Editing a nanobody against a bacterial DUF2442 domain-containing protein

Target, the DUF2442 domain-containing protein: MVRVRSVEIEPNFHLRLTFTNGETRCFDMRPYLDLPVFRRLRDPAFFALAHVEYGTVVWPGAIDIAPETLYERSMAVVRTETSHHA

Starting nanobody, numbered sequentially along the chain: QVQLVESGGGSVQPGGSLRLSCVVSGYSISRFFIGWFRQVPGKGLEWVSGIDPSGSRTYYADSVKGRFTISQDNAKNTVYLQMNSLKPEDTAMYYCAAFDLEADYDEGSTYWGKGTQVTVSS

Predicted structure:
Amino acid sequence: MVRVRSVEIEPNFHLRLTFTNGETRCFDMRPYLDLPVFRRLRDPAFFALAHVEYGTVVWPGAIDIAPETLYERSMAVVRTETSHHA
Amino acid sequence: QVQLVESGGGSVQPGGSLRLSCVVSGYSISRFFIGWFRQVPGKGLEWVSGIDPSGSRTYYADSVKGRFTISQDNAKNTVYLQMNSLKPEDTAMYYCAAFDLEADYDEGSTYWGKGTQVTVSS
Repeated sequence: MVRVRSVEIEPNFHLRLTFTNGETRCFDMRPYLDLPVFRRLRDPAFFALAHVEYGTVVWPGAIDIAPETLYERSMAVVRTETSHHA
Repeated sequence: QVQLVESGGGSVQPGGSLRLSCVVSGYSISRFFIGWFRQVPGKGLEWVSGIDPSGSRTYYADSVKGRFTISQDNAKNTVYLQMNSLKPEDTAMYYCAAFDLEADYDEGSTYWGKGTQVTVSS
């Protein structure tokens, strides 16, 4: 149901994700970089090639990660208090 | 062995244009995903643009969309970055990189050029 709408690269192999339900979350890719399918993401230049296709994060070579994993294993982004009051 | 050589950098005024070239030797460019990256002193490496091995899909960072165009010429084994409407913020060392998507990660999967300087100032 929930899908990724946008992705931005953050330091230390983190992804800043917005989802179709309006949430913004931060996903730490580091625990997954030892898996064979994700090993080349250890190259920061290759990691930076992340983009959104078919509702999830995709890298060249058909490397993708399930949107459910991205949502369920990410953390909510802490925001400044000014947005709560407006 | 794969080598990448960039050229086409230089100094231009804001609003000007440059075309960067990345000439690849050792293998056909059709084997690689090729990307352009740039680095400004005091900042990390920033991805700029990419082209898939077939040449059918092109990719751009938001900061350059509509101003830069990546293309390839298989006969010359060369990838180009046409840079229009240049801004002072585009000043950087520009690198091309080739990613061998079929190679194992451990060895020889990514190749870099030496870089070419682009300077945009009055």

Every structure and effect on binding described here comes from computation, not experiment.

Round 1. Is binding to the target preserved with glutamine in place of Phe99, in the nanobody's CDR3 loop?

Prediction: No, it is reduced. Phe99 rests against the target's Ala45, Phe46 and Leu49, a hydrophobic patch on a helix. With glutamine, the nanobody sits differently and position 99 only grazes the target's Leu35. A polar amide is probably a poor substitute for a ring on this oily surface. The template, meaning the best design so far and the basis for each comparison, remains the starting nanobody.

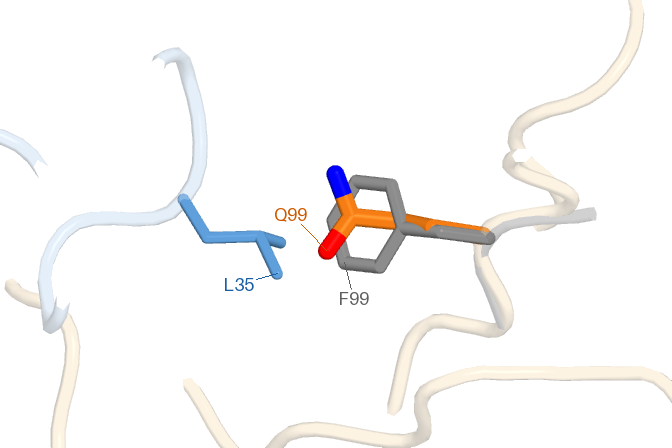
Glutamine (orange) in place of Phe99 (gray) near the target's Leu35 (blue), with the old binder overlaid on the new pose. Here and below, any dashes link polar atoms that lie close in one sampled model; the text counts only contacts that most of the models share.

Round 2. Is a variant with leucine in place of Phe33 (CDR1) and threonine in place of Tyr59 (CDR2) expected to bind more strongly?

Prediction: No, it appears to bind far more weakly. In the template, Phe33 lies against the target's Leu49 and Pro60, and Tyr59 against its His51. The variant has no reliable placement on the target. Two rings give way to smaller side chains that may not reach these partners, though either edit could be responsible. Neither is kept.

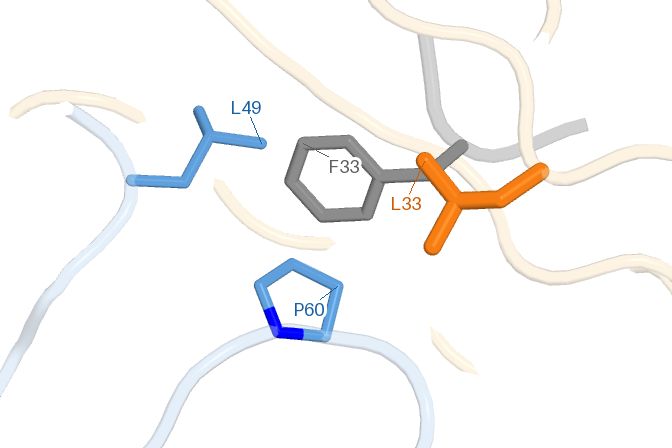
Leucine in place of Phe33, with the target's Leu49 and Pro60.

Round 3. Choose one label for glutamine in place of Gly108, in CDR3: beneficial, detrimental or neutral.

Prediction: Beneficial. Neither residue makes a lasting contact with the target, so the contacts do not explain the gain. Replacing a flexible glycine might steady the loop, but that is conjecture. Gln108 joins the template.

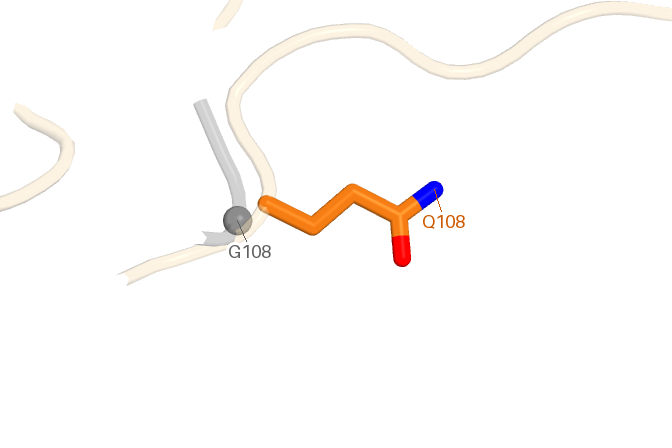
Glutamine in place of Gly108, with no target residue near enough to be drawn.

Round 4. Is binding preserved with isoleucine in place of Phe99 and glycine in place of Tyr105, both in CDR3?

Prediction: No, it is greatly reduced. The template's Phe99 covers the hydrophobic patch while its Tyr105 leans on the target's Arg39, and the variant finds no convincing pose. Isoleucine is hydrophobic but lacks a ring's flat face, and glycine has no side chain, so both contacts could suffer. The template is unchanged.

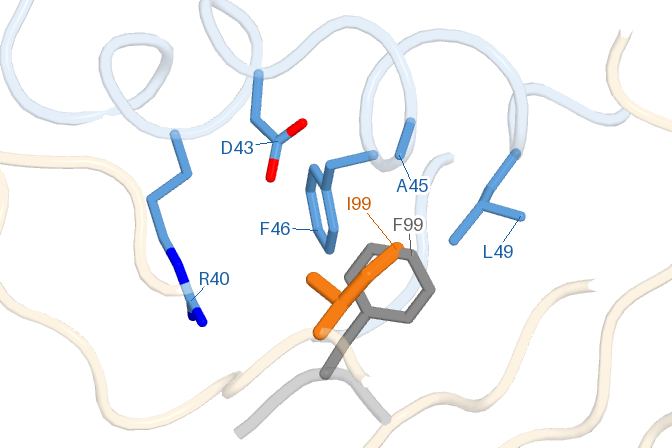
Isoleucine in place of Phe99, with the target's Arg40, Asp43, Ala45, Phe46 and Leu49.

Round 5. Should isoleucine in place of Phe33, together with tyrosine in place of Arg57 (CDR2), strengthen binding?

Prediction: No, binding appears much weaker. The template's Arg57 forms a salt bridge with Glu53, on a strand of the target, which uncharged tyrosine cannot reproduce. Isoleucine also removes the ring that meets the target's Leu49 and Pro60. No dependable pose emerges, and the two effects cannot be separated. Both edits are dropped.

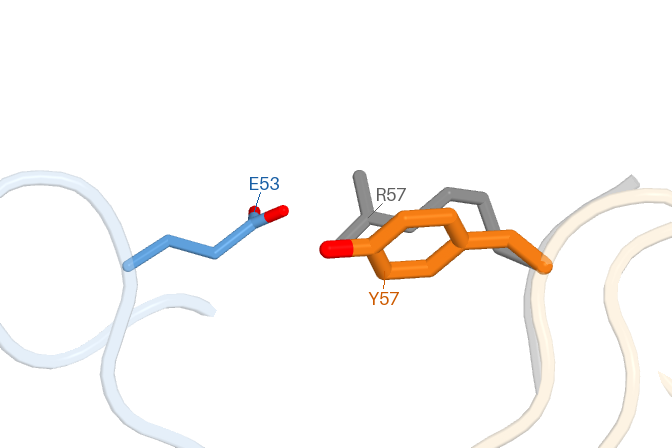
Tyrosine in place of Arg57 near the target's Glu53, with the variant overlaid on the template's pose.

Round 6. Which label fits tyrosine in place of Phe33 plus aspartate in place of Glu107 (CDR3): beneficial, detrimental or neutral?

Prediction: Beneficial. Tyrosine keeps the six-membered ring, adds a hydroxyl and still lies against the target's Leu49 and Pro60. Position 107 stays acidic, with no persistent target contact before or after. Elsewhere, the nanobody's Tyr105 loses its packing against the target's Arg39. These contacts do not account for the gain, and neither edit can be credited alone. Both enter the template.

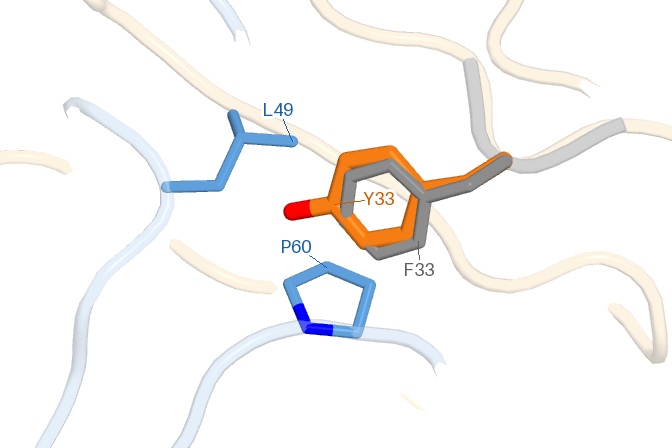
Tyrosine in place of Phe33, with the target's Leu49 and Pro60.

Round 7. Is binding preserved with arginine in place of Tyr33 and tyrosine in place of Phe99?

Prediction: No, it falls sharply. In the template, both rings press on the target's Leu49, while the variant cannot be placed with confidence. Arginine would bring a charge to a nonpolar surface, and tyrosine would add a hydroxyl where there may be no room or partner for one. The template stands.

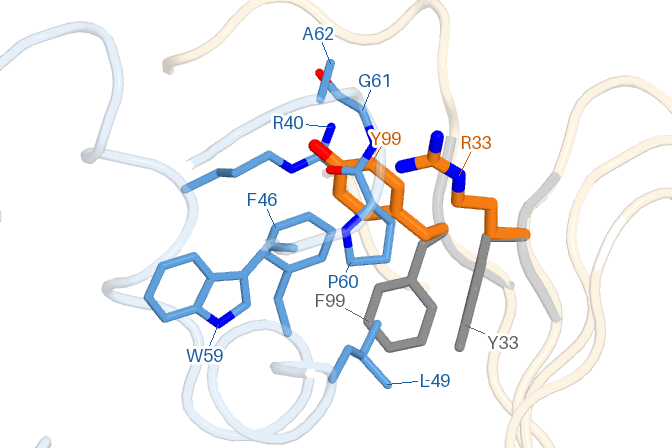
Arginine in place of Tyr33 and tyrosine in place of Phe99, overlaid on the template's pose near the target's Phe46, Leu49 and Pro60.

Round 8. Is a variant with tyrosine in place of Phe99 and glycine in place of Asp100 expected to bind more strongly?

Prediction: No, it appears to bind much more weakly. The template's Asp100 has a backbone hydrogen bond to the target's Arg40. Glycine retains a backbone, but its flexibility could loosen CDR3 right beside the hydrophobic contact at 99. Again there is no trustworthy pose. Tyr99 is common to this round and the previous one, which casts suspicion on it without isolating it. Neither edit is retained.

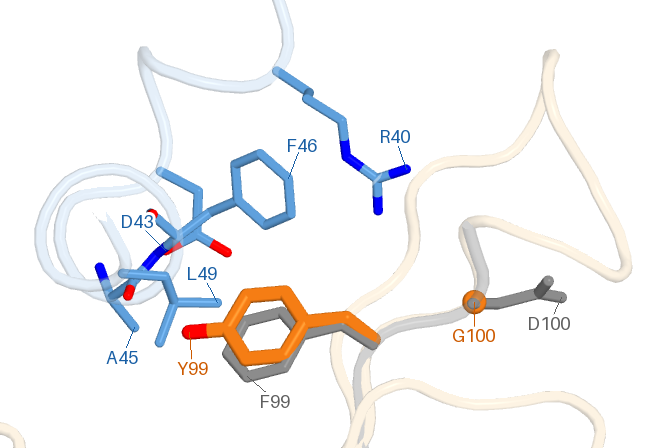
Tyrosine in place of Phe99 and glycine in place of Asp100, overlaid on the template's pose near the target's Arg40, Phe46 and Leu49.

Round 9. Choose one label for alanine in place of Phe99 with tryptophan in place of Ser109, both in CDR3: beneficial, detrimental or neutral.

Prediction: Strongly detrimental. Alanine's methyl group can cover little of the patch that Phe99 occupies. Ser109 only brushes the target's Arg40, and a bulky tryptophan there may crowd the loop or the target. The variant settles on no clear pose, and the template stays.

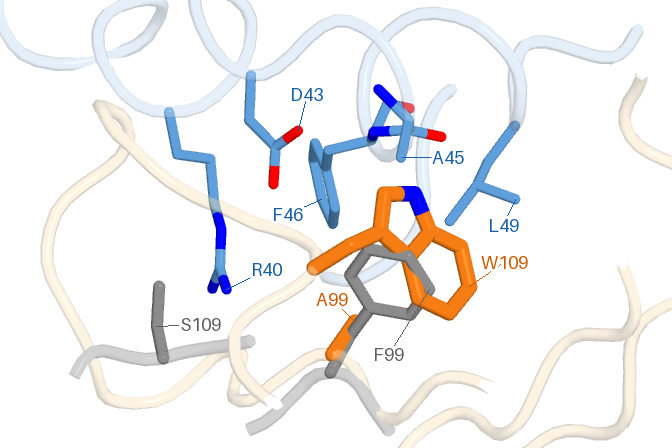
Alanine in place of Phe99 and tryptophan in place of Ser109, overlaid on the template's pose near the target's Arg40, Ala45, Phe46 and Leu49.

Round 10. Is binding preserved with phenylalanine in place of Tyr33 and glycine in place of Arg57?

Prediction: No, it is reduced. The restored Phe33 meets the target's Leu49 and Pro60 just as tyrosine does. Gly57 has no lasting target contact, so the salt bridge to the target's Glu53 is gone. That loss is the likelier cause, although undoing the tyrosine edit may contribute. The template keeps Tyr33 and Arg57.

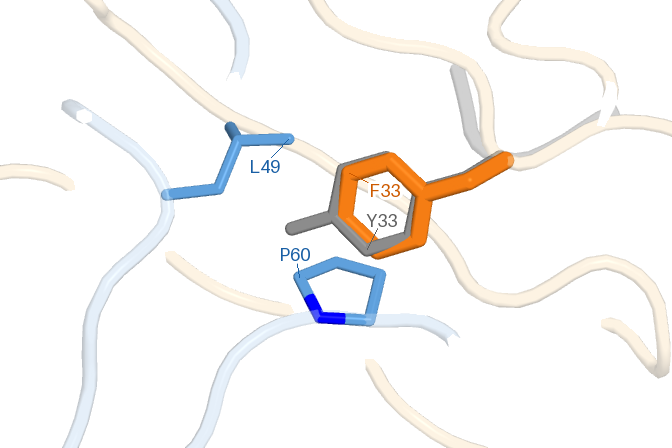
Phenylalanine in place of Tyr33, with the target's Leu49 and Pro60.

Round 11. Should tryptophan in place of Tyr33, with glutamine in place of Leu101 (CDR3), strengthen binding?

Prediction: No, binding appears far weaker. The template's Leu101 nestles against the target's Phe46 and Pro60, sharing that proline with the nanobody's Tyr33. Tryptophan may be too large for this shared space, and glutamine too polar. With no reliable pose, either explanation remains open. Both edits are discarded.

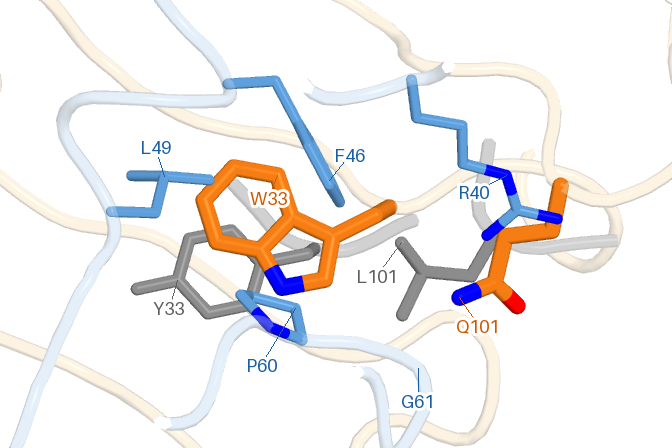
Tryptophan in place of Tyr33 and glutamine in place of Leu101, near the target's Phe46, Leu49 and Pro60.

Round 12. Is phenylalanine in place of Tyr59, combined with leucine in place of Phe99, beneficial, detrimental or neutral?

Prediction: Strongly detrimental. Both edits look conservative, yet no convincing complex results. Position 59 loses only a hydroxyl from the ring that touches the target's His51. Position 99 stays hydrophobic but loses its ring. Taken with round 4, this suggests that the patch needs a particular shape as well as a nonpolar partner, though the edit at 59 is not cleared. The template is unchanged.

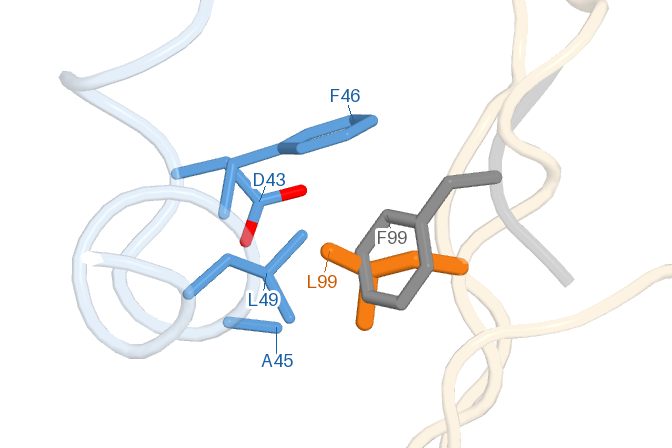
Leucine in place of Phe99, with the target's Asp43, Ala45, Phe46 and Leu49.

Round 13. Is binding preserved with leucine in place of Tyr33 and tyrosine in place of Leu101?

Prediction: No, it is greatly reduced. The two side chains that meet the target's Pro60 trade identities, and the variant has no dependable pose. Overall composition is the same, so it seems to matter which position supplies the ring and which the compact leucine. The swap is not kept.

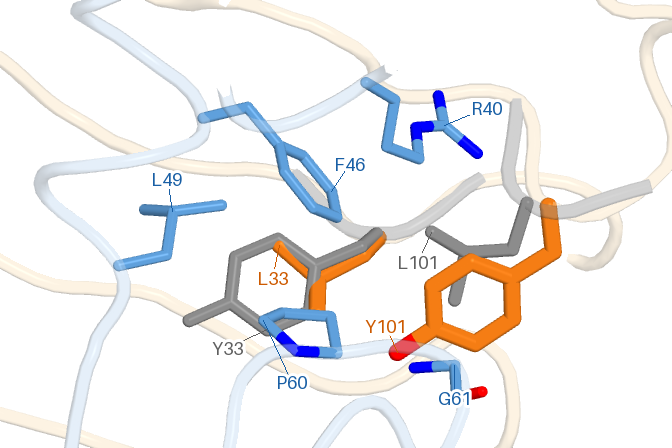
Leucine in place of Tyr33 and tyrosine in place of Leu101, overlaid on the template's pose near the target's Phe46, Leu49 and Pro60.

Round 14. Is a variant with arginine in place of Tyr59 and isoleucine in place of Tyr105 expected to bind more strongly?

Prediction: Yes, it appears to bind more strongly. Arg59 keeps the tyrosine's contact with the target's His51 and adds a hydrogen bond to the backbone of its Leu49. Arginine's long stem can pack while its tip donates hydrogen bonds. Tyr105 only skims the target's Pro36 in the template, whereas Ile105 rests against its Arg39, plausibly along the nonpolar part of that side chain. Either new contact could explain the gain, and both edits are carried forward.

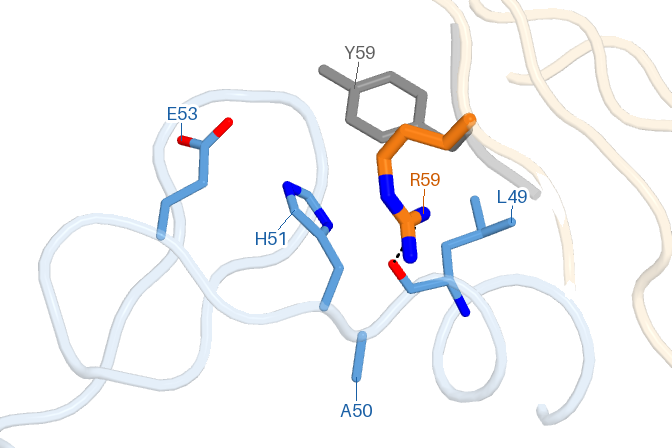
Arginine in place of Tyr59, with the target's Leu49, Ala50, His51 and Glu53.

Round 15. Choose one label for alanine in place of Arg57 with valine in place of Ile105: beneficial, detrimental or neutral.

Prediction: Strongly detrimental. Valine, one carbon smaller, still touches the target's Arg39, but Ala57 makes no steady contact. The nanobody's Arg59 takes over the salt bridge to the target's Glu53, without rescuing the variant. As in round 10, losing Arg57 is the leading suspect, though valine may share the blame. The template stands.

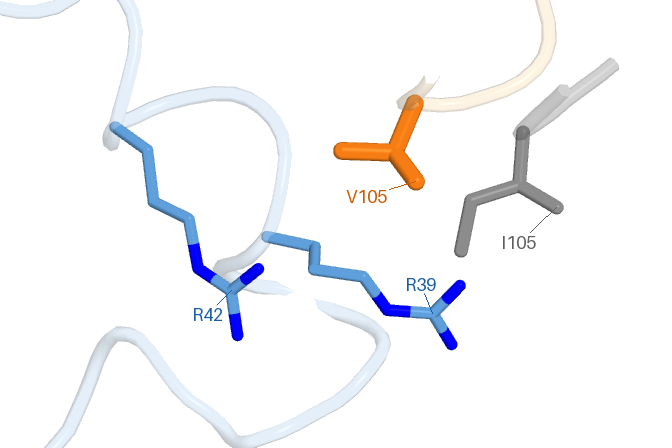
Valine in place of Ile105, with the target's Arg39 and Arg42.

Round 16. Is binding preserved with asparagine in place of Phe99 and phenylalanine in place of Leu101?

Prediction: No, it is reduced. Asn99 still reaches the target's Phe46 and Leu49 but not its Ala45. Phe101 only grazes the target's Arg40, giving up leucine's contacts with Phe46 and Pro60.

The whole nanobody shifts. Its Tyr33 leaves the target's Leu49, its framework Phe37 moves from Ala45 to Leu49, and its Trp47 moves from Leu49 to His51. A hydrogen bond also appears between the backbones of the nanobody's Leu45 and the target's Ile9. These new contacts seemingly cannot make up for the disturbed hydrophobic core, and neither edit is kept.

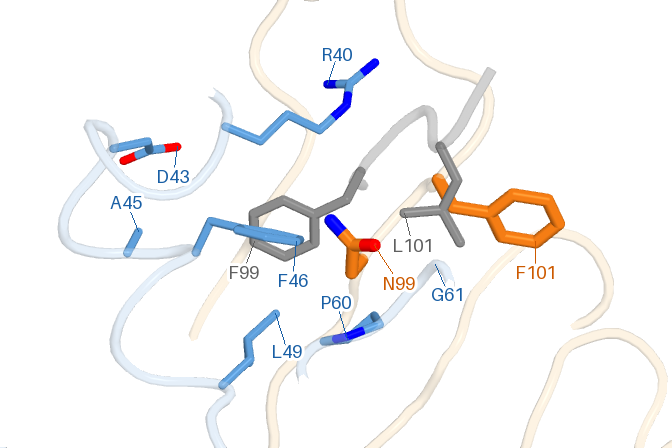
Asparagine in place of Phe99 and phenylalanine in place of Leu101, near the target's Arg40, Ala45, Phe46, Leu49 and Pro60.

The best design overall is the template from round 14: QVQLVESGGGSVQPGGSLRLSCVVSGYSISRFYIGWFRQVPGKGLEWVSGIDPSGSRTRYADSVKGRFTISQDNAKNTVYLQMNSLKPEDTAMYYCAAFDLEADIDDQSTYWGKGTQVTVSS

It differs from the start by Tyr33, Arg59, Ile105, Asp107 and Gln108. It is predicted to bind far better than the starting nanobody, with moderate confidence in the modelled interface.

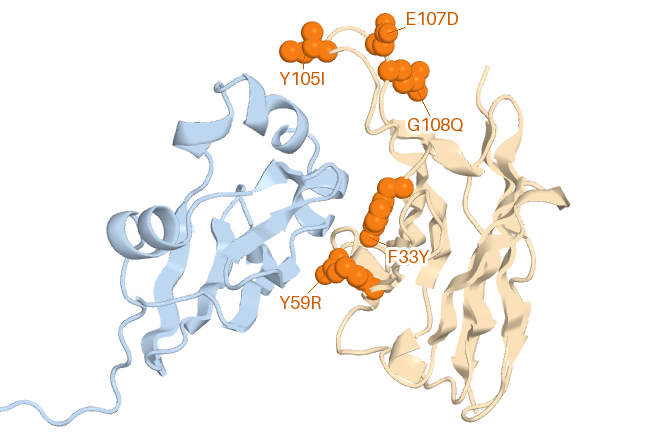
The final complex, with the target in pale blue, the nanobody in pale orange and side chains that differ from the start as orange spheres.

What does this target want from a binder? The predictions favor close hydrophobic cover of its Ala45, Phe46, Leu49 and Pro60. The nanobody provides this with phenylalanine at 99, tyrosine or phenylalanine at 33 and leucine at 101. Its framework residues Phe37, Trp47 and Trp112, never edited here, add further cover over Ala45 and Leu49.

Around that core, the predictions favor arginine at 57 to pair with the target's Glu53, and arginine at 59 to meet His51 and the Leu49 backbone. In CDR3, Ile105 supplies a nonpolar contact with the target's Arg39, while Asp100 and Thr110 form hydrogen bonds with its Arg40 and Asp43. Gln108, and Asp107 alongside Tyr33, come with predicted gains despite having no steady target contact.

The predictions argue against replacing Phe99, even with a similar residue, and against removing Arg57. They also disfavor aliphatic, charged or oversized side chains at 33, and polar or aromatic ones at 101. Only the warning about Phe99 has support from a single edit, so the others are inferences from pairs.